Editing an antibody against a cold shock domain protein

The target was a cold shock domain-containing protein from Bacteroidota: MFGGSSKASAKHTPTSSGGKKTGTIRYFNYKKGYGFIESKQMETDVFVHVKDLESRVRKGDTVRFSIVEEPKGPRATQVEVV

The starting antibody Fv, with its heavy chain (HC) and light chain (LC) each numbered sequentially: VH: EVQLVESGGGLVQPGGSLRLSCAASGFSLSYSDMHWVRQAPGKGLEWVAYIYVKSGTTSYADSVKGRFTISADTSKNTAYLQMNSLRAEDTAVYYCARPARGAGQAFAYWGQGTLVTVSS VL: DIQMTQSPSSLSASVGDRVTITCRASQSDDYLFAWYQQKPGKAPKLLIYSADDLLSGVPSRFSGSRSGTDFTLTISSLQPEDFATYYCQQPGPYPVIATFGQGTKVEIK

Predicted complex (target, then binder):
Amino acid sequence: MFGGSSKASAKHTPTSSGGKKTGTIRYFNYKKGYGFIESKQMETDVFVHVKDLESRVRKGDTVRFSIVEEPKGPRATQVEVV
Amino acid sequence: EVQLVESGGGLVQPGGSLRLSCAASGFSLSYSDMHWVRQAPGKGLEWVAYIYVKSGTTSYADSVKGRFTISADTSKNTAYLQMNSLRAEDTAVYYCARPARGAGQAFAYWGQGTLVTVSS
Amino acid sequence: DIQMTQSPSSLSASVGDRVTITCRASQSDDYLFAWYQQKPGKAPKLLIYSADDLLSGVPSRFSGSRSGTDFTLTISSLQPEDFATYYCQQPGPYPVIATFGQGTKVEIK
């Protein structure tokens, strides 16, 4: 007694949003490909590479982002304007 | 209030060793970077060493590479500079310094400095 | 190979004077540029970061600006407590060796 099988599924990558931080773009240079975020949730400004931007940013934009701990320091990822 | 206090300076002969300490308070060293900057008498500021404490990643000026070692003890909230094979040109006031949130990677916090004199 | 050329190496001025100090940096990056004040026997103090942002508590007579790779510190009306040595710095972005200018000593005329 086996019912029919169900194969339809939308692929949905789980979004890790519970640990996201908020900050302000202090600086971004597209020519050099990097910038920095000031966040009250961090002890120092946070490096962000252009490859980790989800949207274009400008100085003063409020962003939401995640942290990856690199050997050289914290790096922002999944950076999006809110 | 963030404070940095250096200690361990003194008179030492060429070829000798000395360990400097930078005691930190008002923040946790565990998720911070720390720098040593020195100043020879009557001279300008020279960057010496860097550590990112969480990973233990370090970097050194060419003038001290292979002789100096920066480290940290998070249980004491203290950074160290081990100086070996000291030379007369290492004579300087040694400062510890760190950047702060909203200060653009500039060193917002400095200790008072500790004097190291390398002389026969 | 990062180099900082700070000028002048010294200057004499009177209380009330407008004072200008210039650093030529190897890169024109506002964020990675800072000015420090140092008095004899004391640690440097950060005045300006990101080329033109005053650190909280620094008097408004201090200002910074940039034109190309030339960075300028201006003291609009020199006060007695401003006689000191001033250093520019281009800190590294992640992680890069920080480079300081050679300093400018501001002396009373």

All structures were computed, as was every verdict on whether an edit strengthened, weakened or preserved binding; nothing was measured.

Step 1 made LC P93G in the starting design, the first parent. For this variant, binding was expected to be far weaker. LC Pro93, in CDR-L3, had rested against target Tyr34 and Phe36, and with glycine the complex could not be modelled reliably. Glycine removes a nonpolar ring and loosens the backbone, and this parent may have depended on either feature.

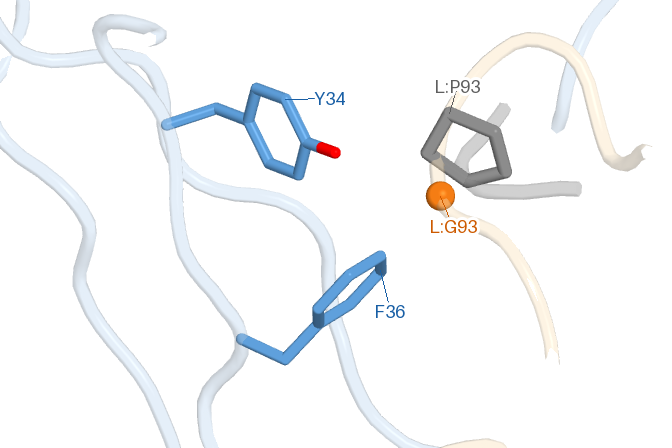
LC P93G beside target Tyr34 and Phe36, with the old side chain gray, the new one orange and target residues blue. Only one of the repeated predictions is pictured each time, with dashes for its possible hydrogen bonds; the discussion ignores those that don't recur across predictions.

Step 2 combined HC R101E, LC Q27Y and LC Y94T. The variant was predicted to bind far more loosely than the parent and had no dependable pose. HC Arg101 had lain along target Glu38 to Thr44, hydrogen-bonding to the backbone. LC Gln27 had bonded to target Lys32, and LC Tyr94 had touched target Phe47, Lys72 and Gly73. Glutamate plausibly suited that acidic stretch poorly, but no edit was isolated.

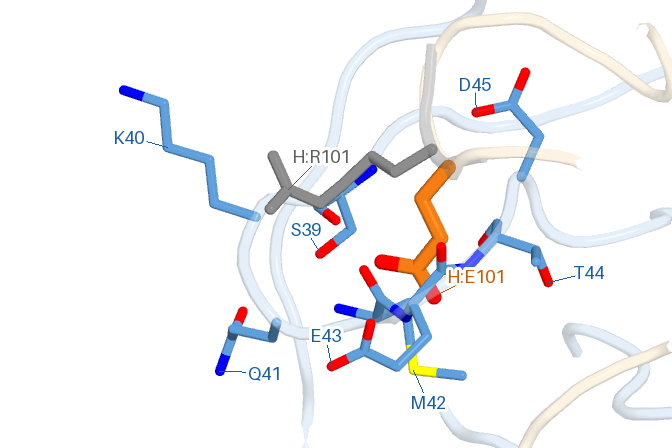
HC R101E, overlaid on the parent's pose, beside target Ser39 to Asp45.

Step 3 tried LC P93A. Given this edit, the model expected diminished binding, and again the placement was uncertain. The drop was smaller than with glycine, perhaps because alanine retains some nonpolar surface and backbone restraint.

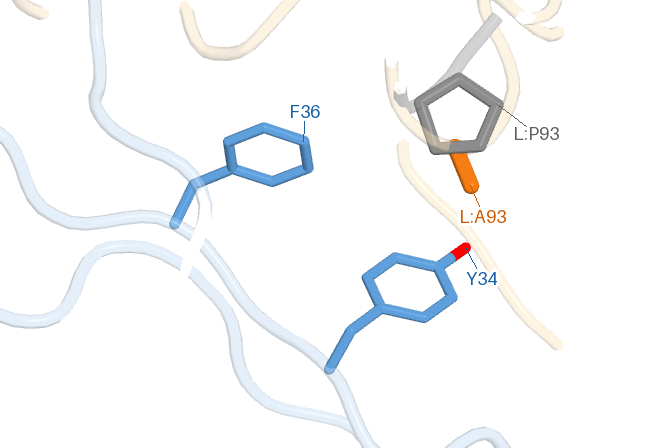
LC P93A beside target Tyr34 and Phe36.

With LC D29T introduced in step 4, predicted affinity fell sharply, and no trustworthy pose emerged. LC Asp29, in CDR-L1, had hydrogen-bonded to target Tyr27 and Tyr34 and formed a salt bridge with target Lys32. Neutral, branched threonine probably could not reproduce that network.

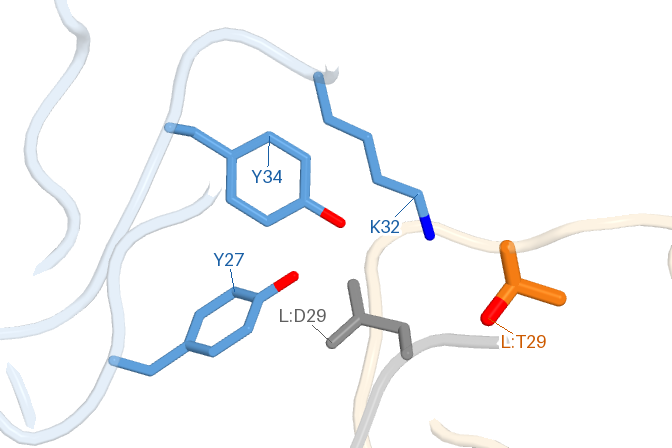
LC D29T, overlaid on the parent's pose, beside target Tyr27, Lys32 and Tyr34.

When LC P91R was applied in step 5, predicted binding went up greatly, and the variant became the parent. Neither residue at this CDR-L3 position made lasting contact with the target. Elsewhere, HC Asp33, Tyr52 and Ser55 gained contacts with target Thr44, Met42 and Glu69, respectively, while HC Thr57 lost its bond to the backbone of target Pro71. The benefit seemed indirect, perhaps arising from altered loop shape.

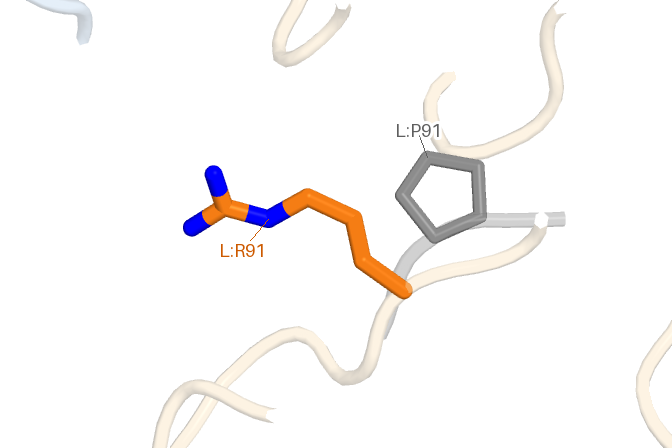
LC P91R, with no target residue near enough to draw.

Step 6 combined HC Y52P, LC D29W and LC P93M. For this variant, binding was expected to be much weaker than the parent's. HC Pro52 touched target Lys72 and Gly73, where tyrosine had touched Met42 and Pro74. LC Trp29 lay against target Tyr34 without aspartate's hydrogen bonds or salt bridge, and LC Met93 kept target Phe36 and Phe47 but lost Tyr34. Losing the aspartate network echoed step 4, though any of the edits could have contributed.

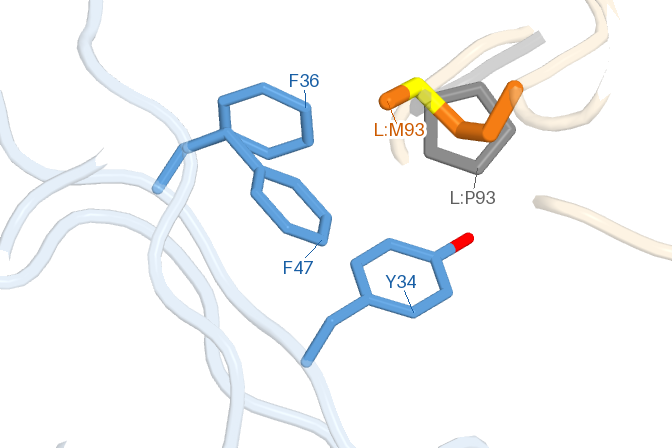
LC P93M beside target Tyr34, Phe36 and Phe47.

Step 7 brought together HC S32F, HC G104R and LC Y31F. The prediction was a far looser binder, and the pose moved. HC Phe32 reached target Glu43 and Thr44, and HC Arg104 reached target Arg26 and Tyr27. LC Tyr31 had nestled against target Arg26, Tyr27 and Phe36 while hydrogen-bonding to Asp45, whereas phenylalanine, lacking the hydroxyl, only grazed Tyr27. The new bulk may have displaced an anchor worth more than the added contacts.

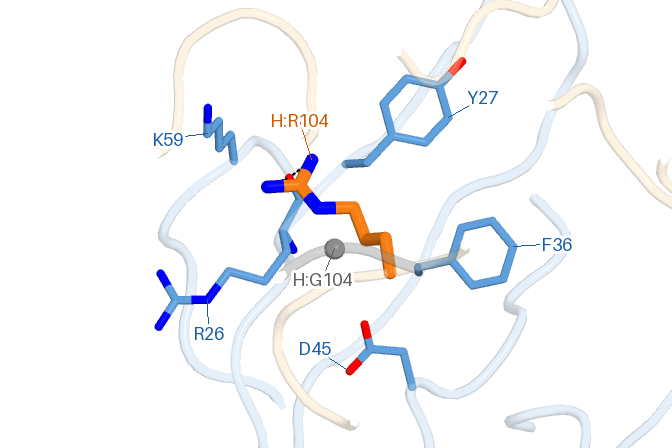
HC G104R near target Arg26, Tyr27, Phe36 and Asp45.

Step 8 tried HC S55T in CDR-H2. Given this edit, the model expected reduced binding. Serine had touched target Glu69, while threonine met target Pro71 and bonded to its backbone. HC Tyr52 gained a hydrogen bond to target Glu69, but both it and HC Tyr31 left target Met42, and HC Tyr31 lost a backbone bond with target Glu43. That trade was apparently unfavorable in this parent.

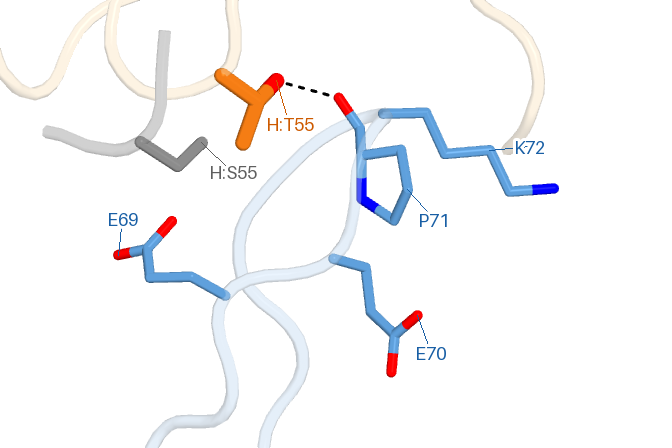
HC S55T beside target Glu69 to Lys72.

With HC R98N, LC Y31L and LC Y94E introduced in step 9, predicted affinity fell steeply, and the model could not settle on a complex. The edits removed HC Arg98's salt bridge to target Glu43, LC Tyr31's ring and its bond to target Asp45, and LC Tyr94's ring beside target Phe47 and Lys72. Their separate costs could not be told apart.

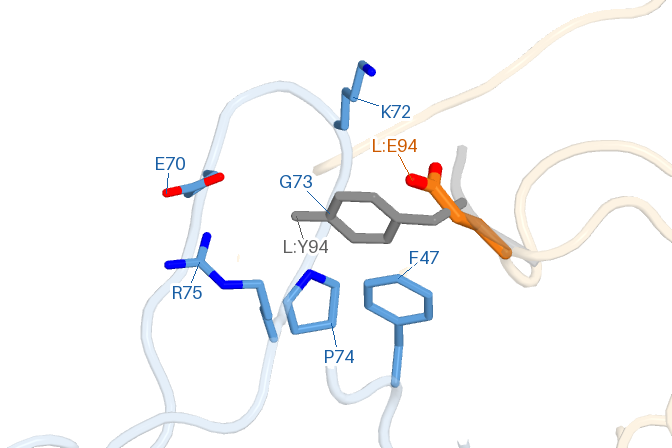
LC Y94E, overlaid on the parent's pose, near target Phe47, Lys72, Gly73 and Arg75.

When LC F33L was applied in step 10, predicted binding went down. Neither side chain engaged the target consistently, yet HC Tyr31 lost its hold on target Met42 and Glu43 as in step 8, while HC Tyr52 gained target Glu69, Lys72 and Gly73. The phenylalanine may have supported the binding loops from within.

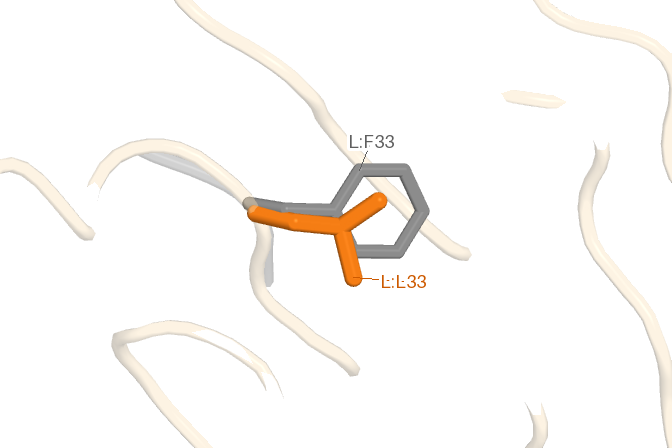
LC F33L, with no target residue within drawing range.

Step 11 combined HC D33F, HC S55T and LC P93G. For this variant, binding was expected to be stronger, and it became the parent. HC Asp33, in CDR-H1, had touched only target Thr44, whereas phenylalanine also reached Lys72 and Pro74. HC Thr55 bonded to the backbone of target Pro71, and LC Gly93 gave up proline's aromatic neighbors. Both of those edits had fared poorly alone, so the new ring, suited to proline and the nonpolar stem of lysine, was the likeliest contributor. It was never tested separately, however, and LC Arg91 may have changed what LC position 93 tolerated.

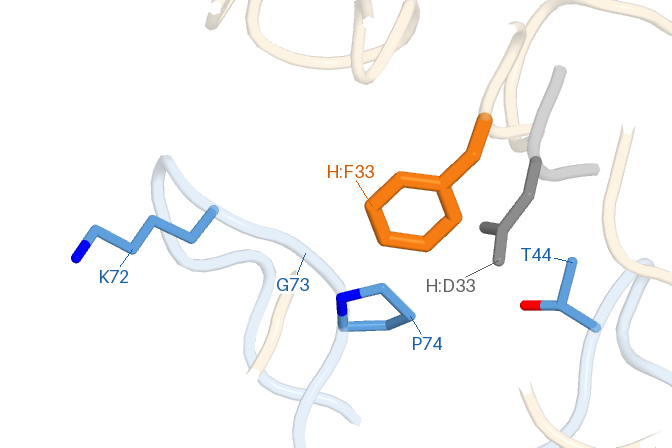
HC D33F beside target Thr44, Lys72, Gly73 and Pro74.

Step 12 made HC Y52G. The variant was predicted to bind far more loosely than the parent, with no credible pose. HC Tyr52 had hydrogen-bonded to target Glu69 and lain against target Lys72, Gly73 and Pro74. Glycine offered neither hydroxyl nor ring, probably leaving this target loop unsupported.

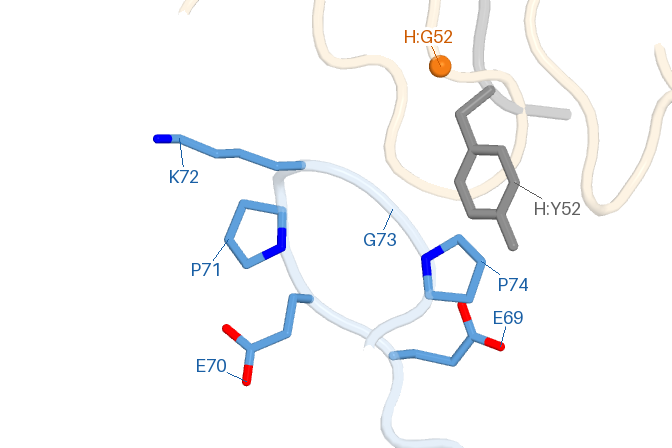
HC Y52G beside target Glu69 to Pro74.

Step 13 tried HC T57G. Given this edit, the model expected improved binding, and the variant became the parent. Threonine had touched target Pro71 and bonded to its backbone, while glycine merely brushed it. HC Thr55 moved from target Pro71 to Glu69 and Glu70, bonding to the latter's backbone, and LC Asp29 lost its salt bridge to target Lys32. Extra room may have let CDR-H2 settle, but the contacts did not clearly explain the gain.

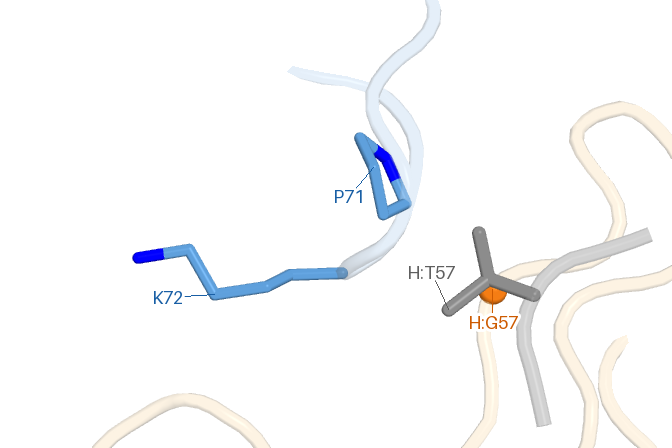
HC T57G beside target Pro71 and Lys72.

With LC D30S introduced in step 14, predicted affinity held about steady, and the parent was retained. Aspartate had only skimmed target Tyr27, and serine made no persistent contact, suggesting a peripheral position. LC Asp29 regained its salt bridge and LC Tyr94 bonded to target Glu70, without evident benefit.

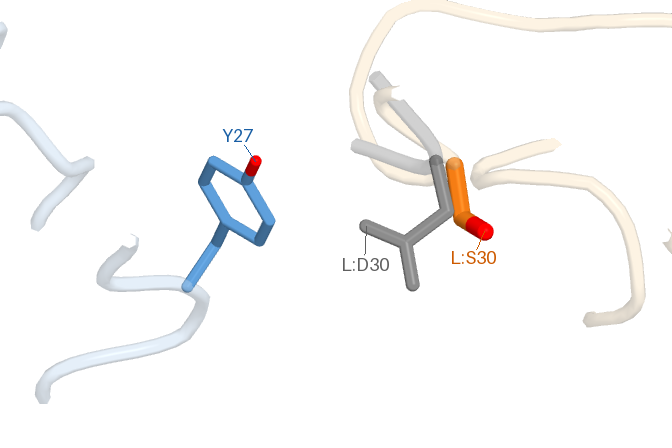
LC D30S near target Tyr27.

When HC Y31K was applied in step 15, predicted binding went down. Both side chains lay against target Glu43, and lysine formed no salt bridge despite its opposite charge. Tyrosine's broad ring may have fitted this spot better than a flexible chain.

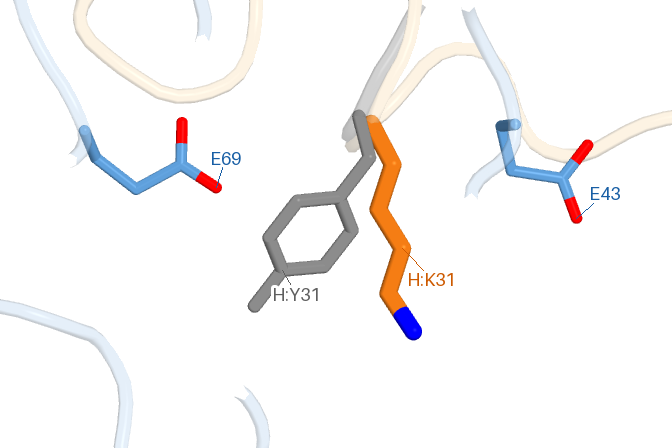
HC Y31K near target Glu43 and Glu69.

Step 16 combined HC Y31N, HC S32I and LC D30S. For this variant, binding was expected to be weaker than the parent's. HC Asn31 and Ile32 both touched target Glu43, LC Ser30 stayed clear of the target, and HC Lys54 gained a salt bridge to target Glu69. Since LC D30S alone had been neutral, suspicion fell on the HC pair, consistent with a preference for the tyrosine.

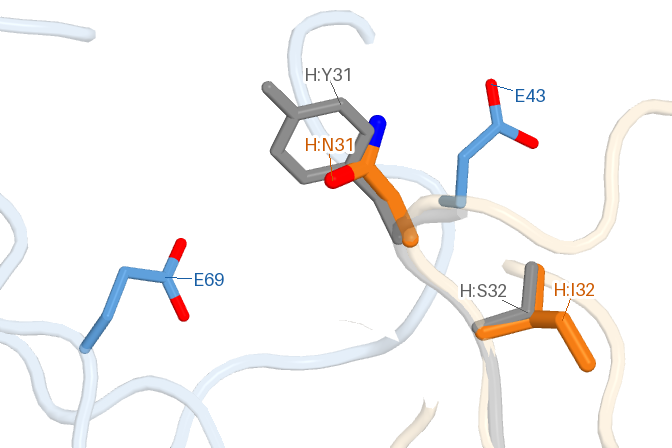
HC Y31N and S32I near target Glu43 and Glu69.

The best design came from step 13 and carried HC D33F, S55T and T57G with LC P91R and P93G. Its interface was modelled with confidence, and it was predicted to bind far more strongly than the start.

Its sequence was: VH: EVQLVESGGGLVQPGGSLRLSCAASGFSLSYSFMHWVRQAPGKGLEWVAYIYVKTGGTSYADSVKGRFTISADTSKNTAYLQMNSLRAEDTAVYYCARPARGAGQAFAYWGQGTLVTVSS VL: DIQMTQSPSSLSASVGDRVTITCRASQSDDYLFAWYQQKPGKAPKLLIYSADDLLSGVPSRFSGSRSGTDFTLTISSLQPEDFATYYCQQRGGYPVIATFGQGTKVEIK

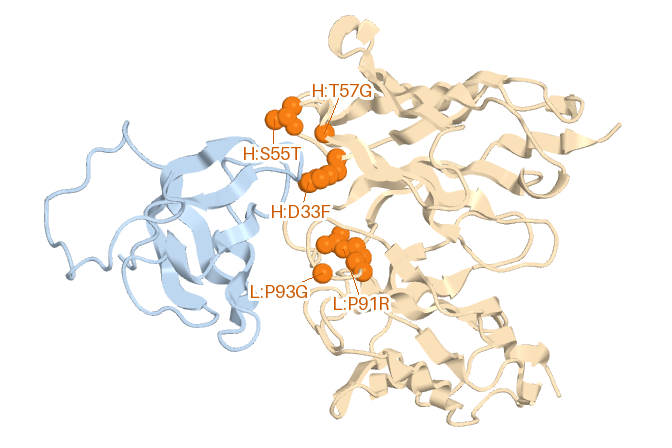
The whole final complex, with the target pale blue, the binder pale orange and side chains differing from the start as orange spheres.

For this target, the predictions favored aromatic rings with well-placed polar partners. Target Tyr27, Lys32 and Tyr34 suited a carboxylate at LC 29, while target Phe36, Phe47 and Asp45 were served by tyrosines at LC 31 and 94. The target stretch from Glu69 to Pro74 suited tyrosine at HC 52, probably phenylalanine at HC 33, and a nearby glycine at HC 57. The acidic stretch from target Glu38 to Asp45 was held by arginines at HC 98 and 101 and tyrosine at HC 31. Support for the arginines and the LC tyrosines came only from contacts and combined edits.

Behind the interface, the predictions favored arginine at LC 91 and phenylalanine at LC 33. They argued against stripping the anchoring rings or charges, and against shrinking LC Pro93 on its own in the starting design. Adding a contact was not enough in itself to raise predicted affinity.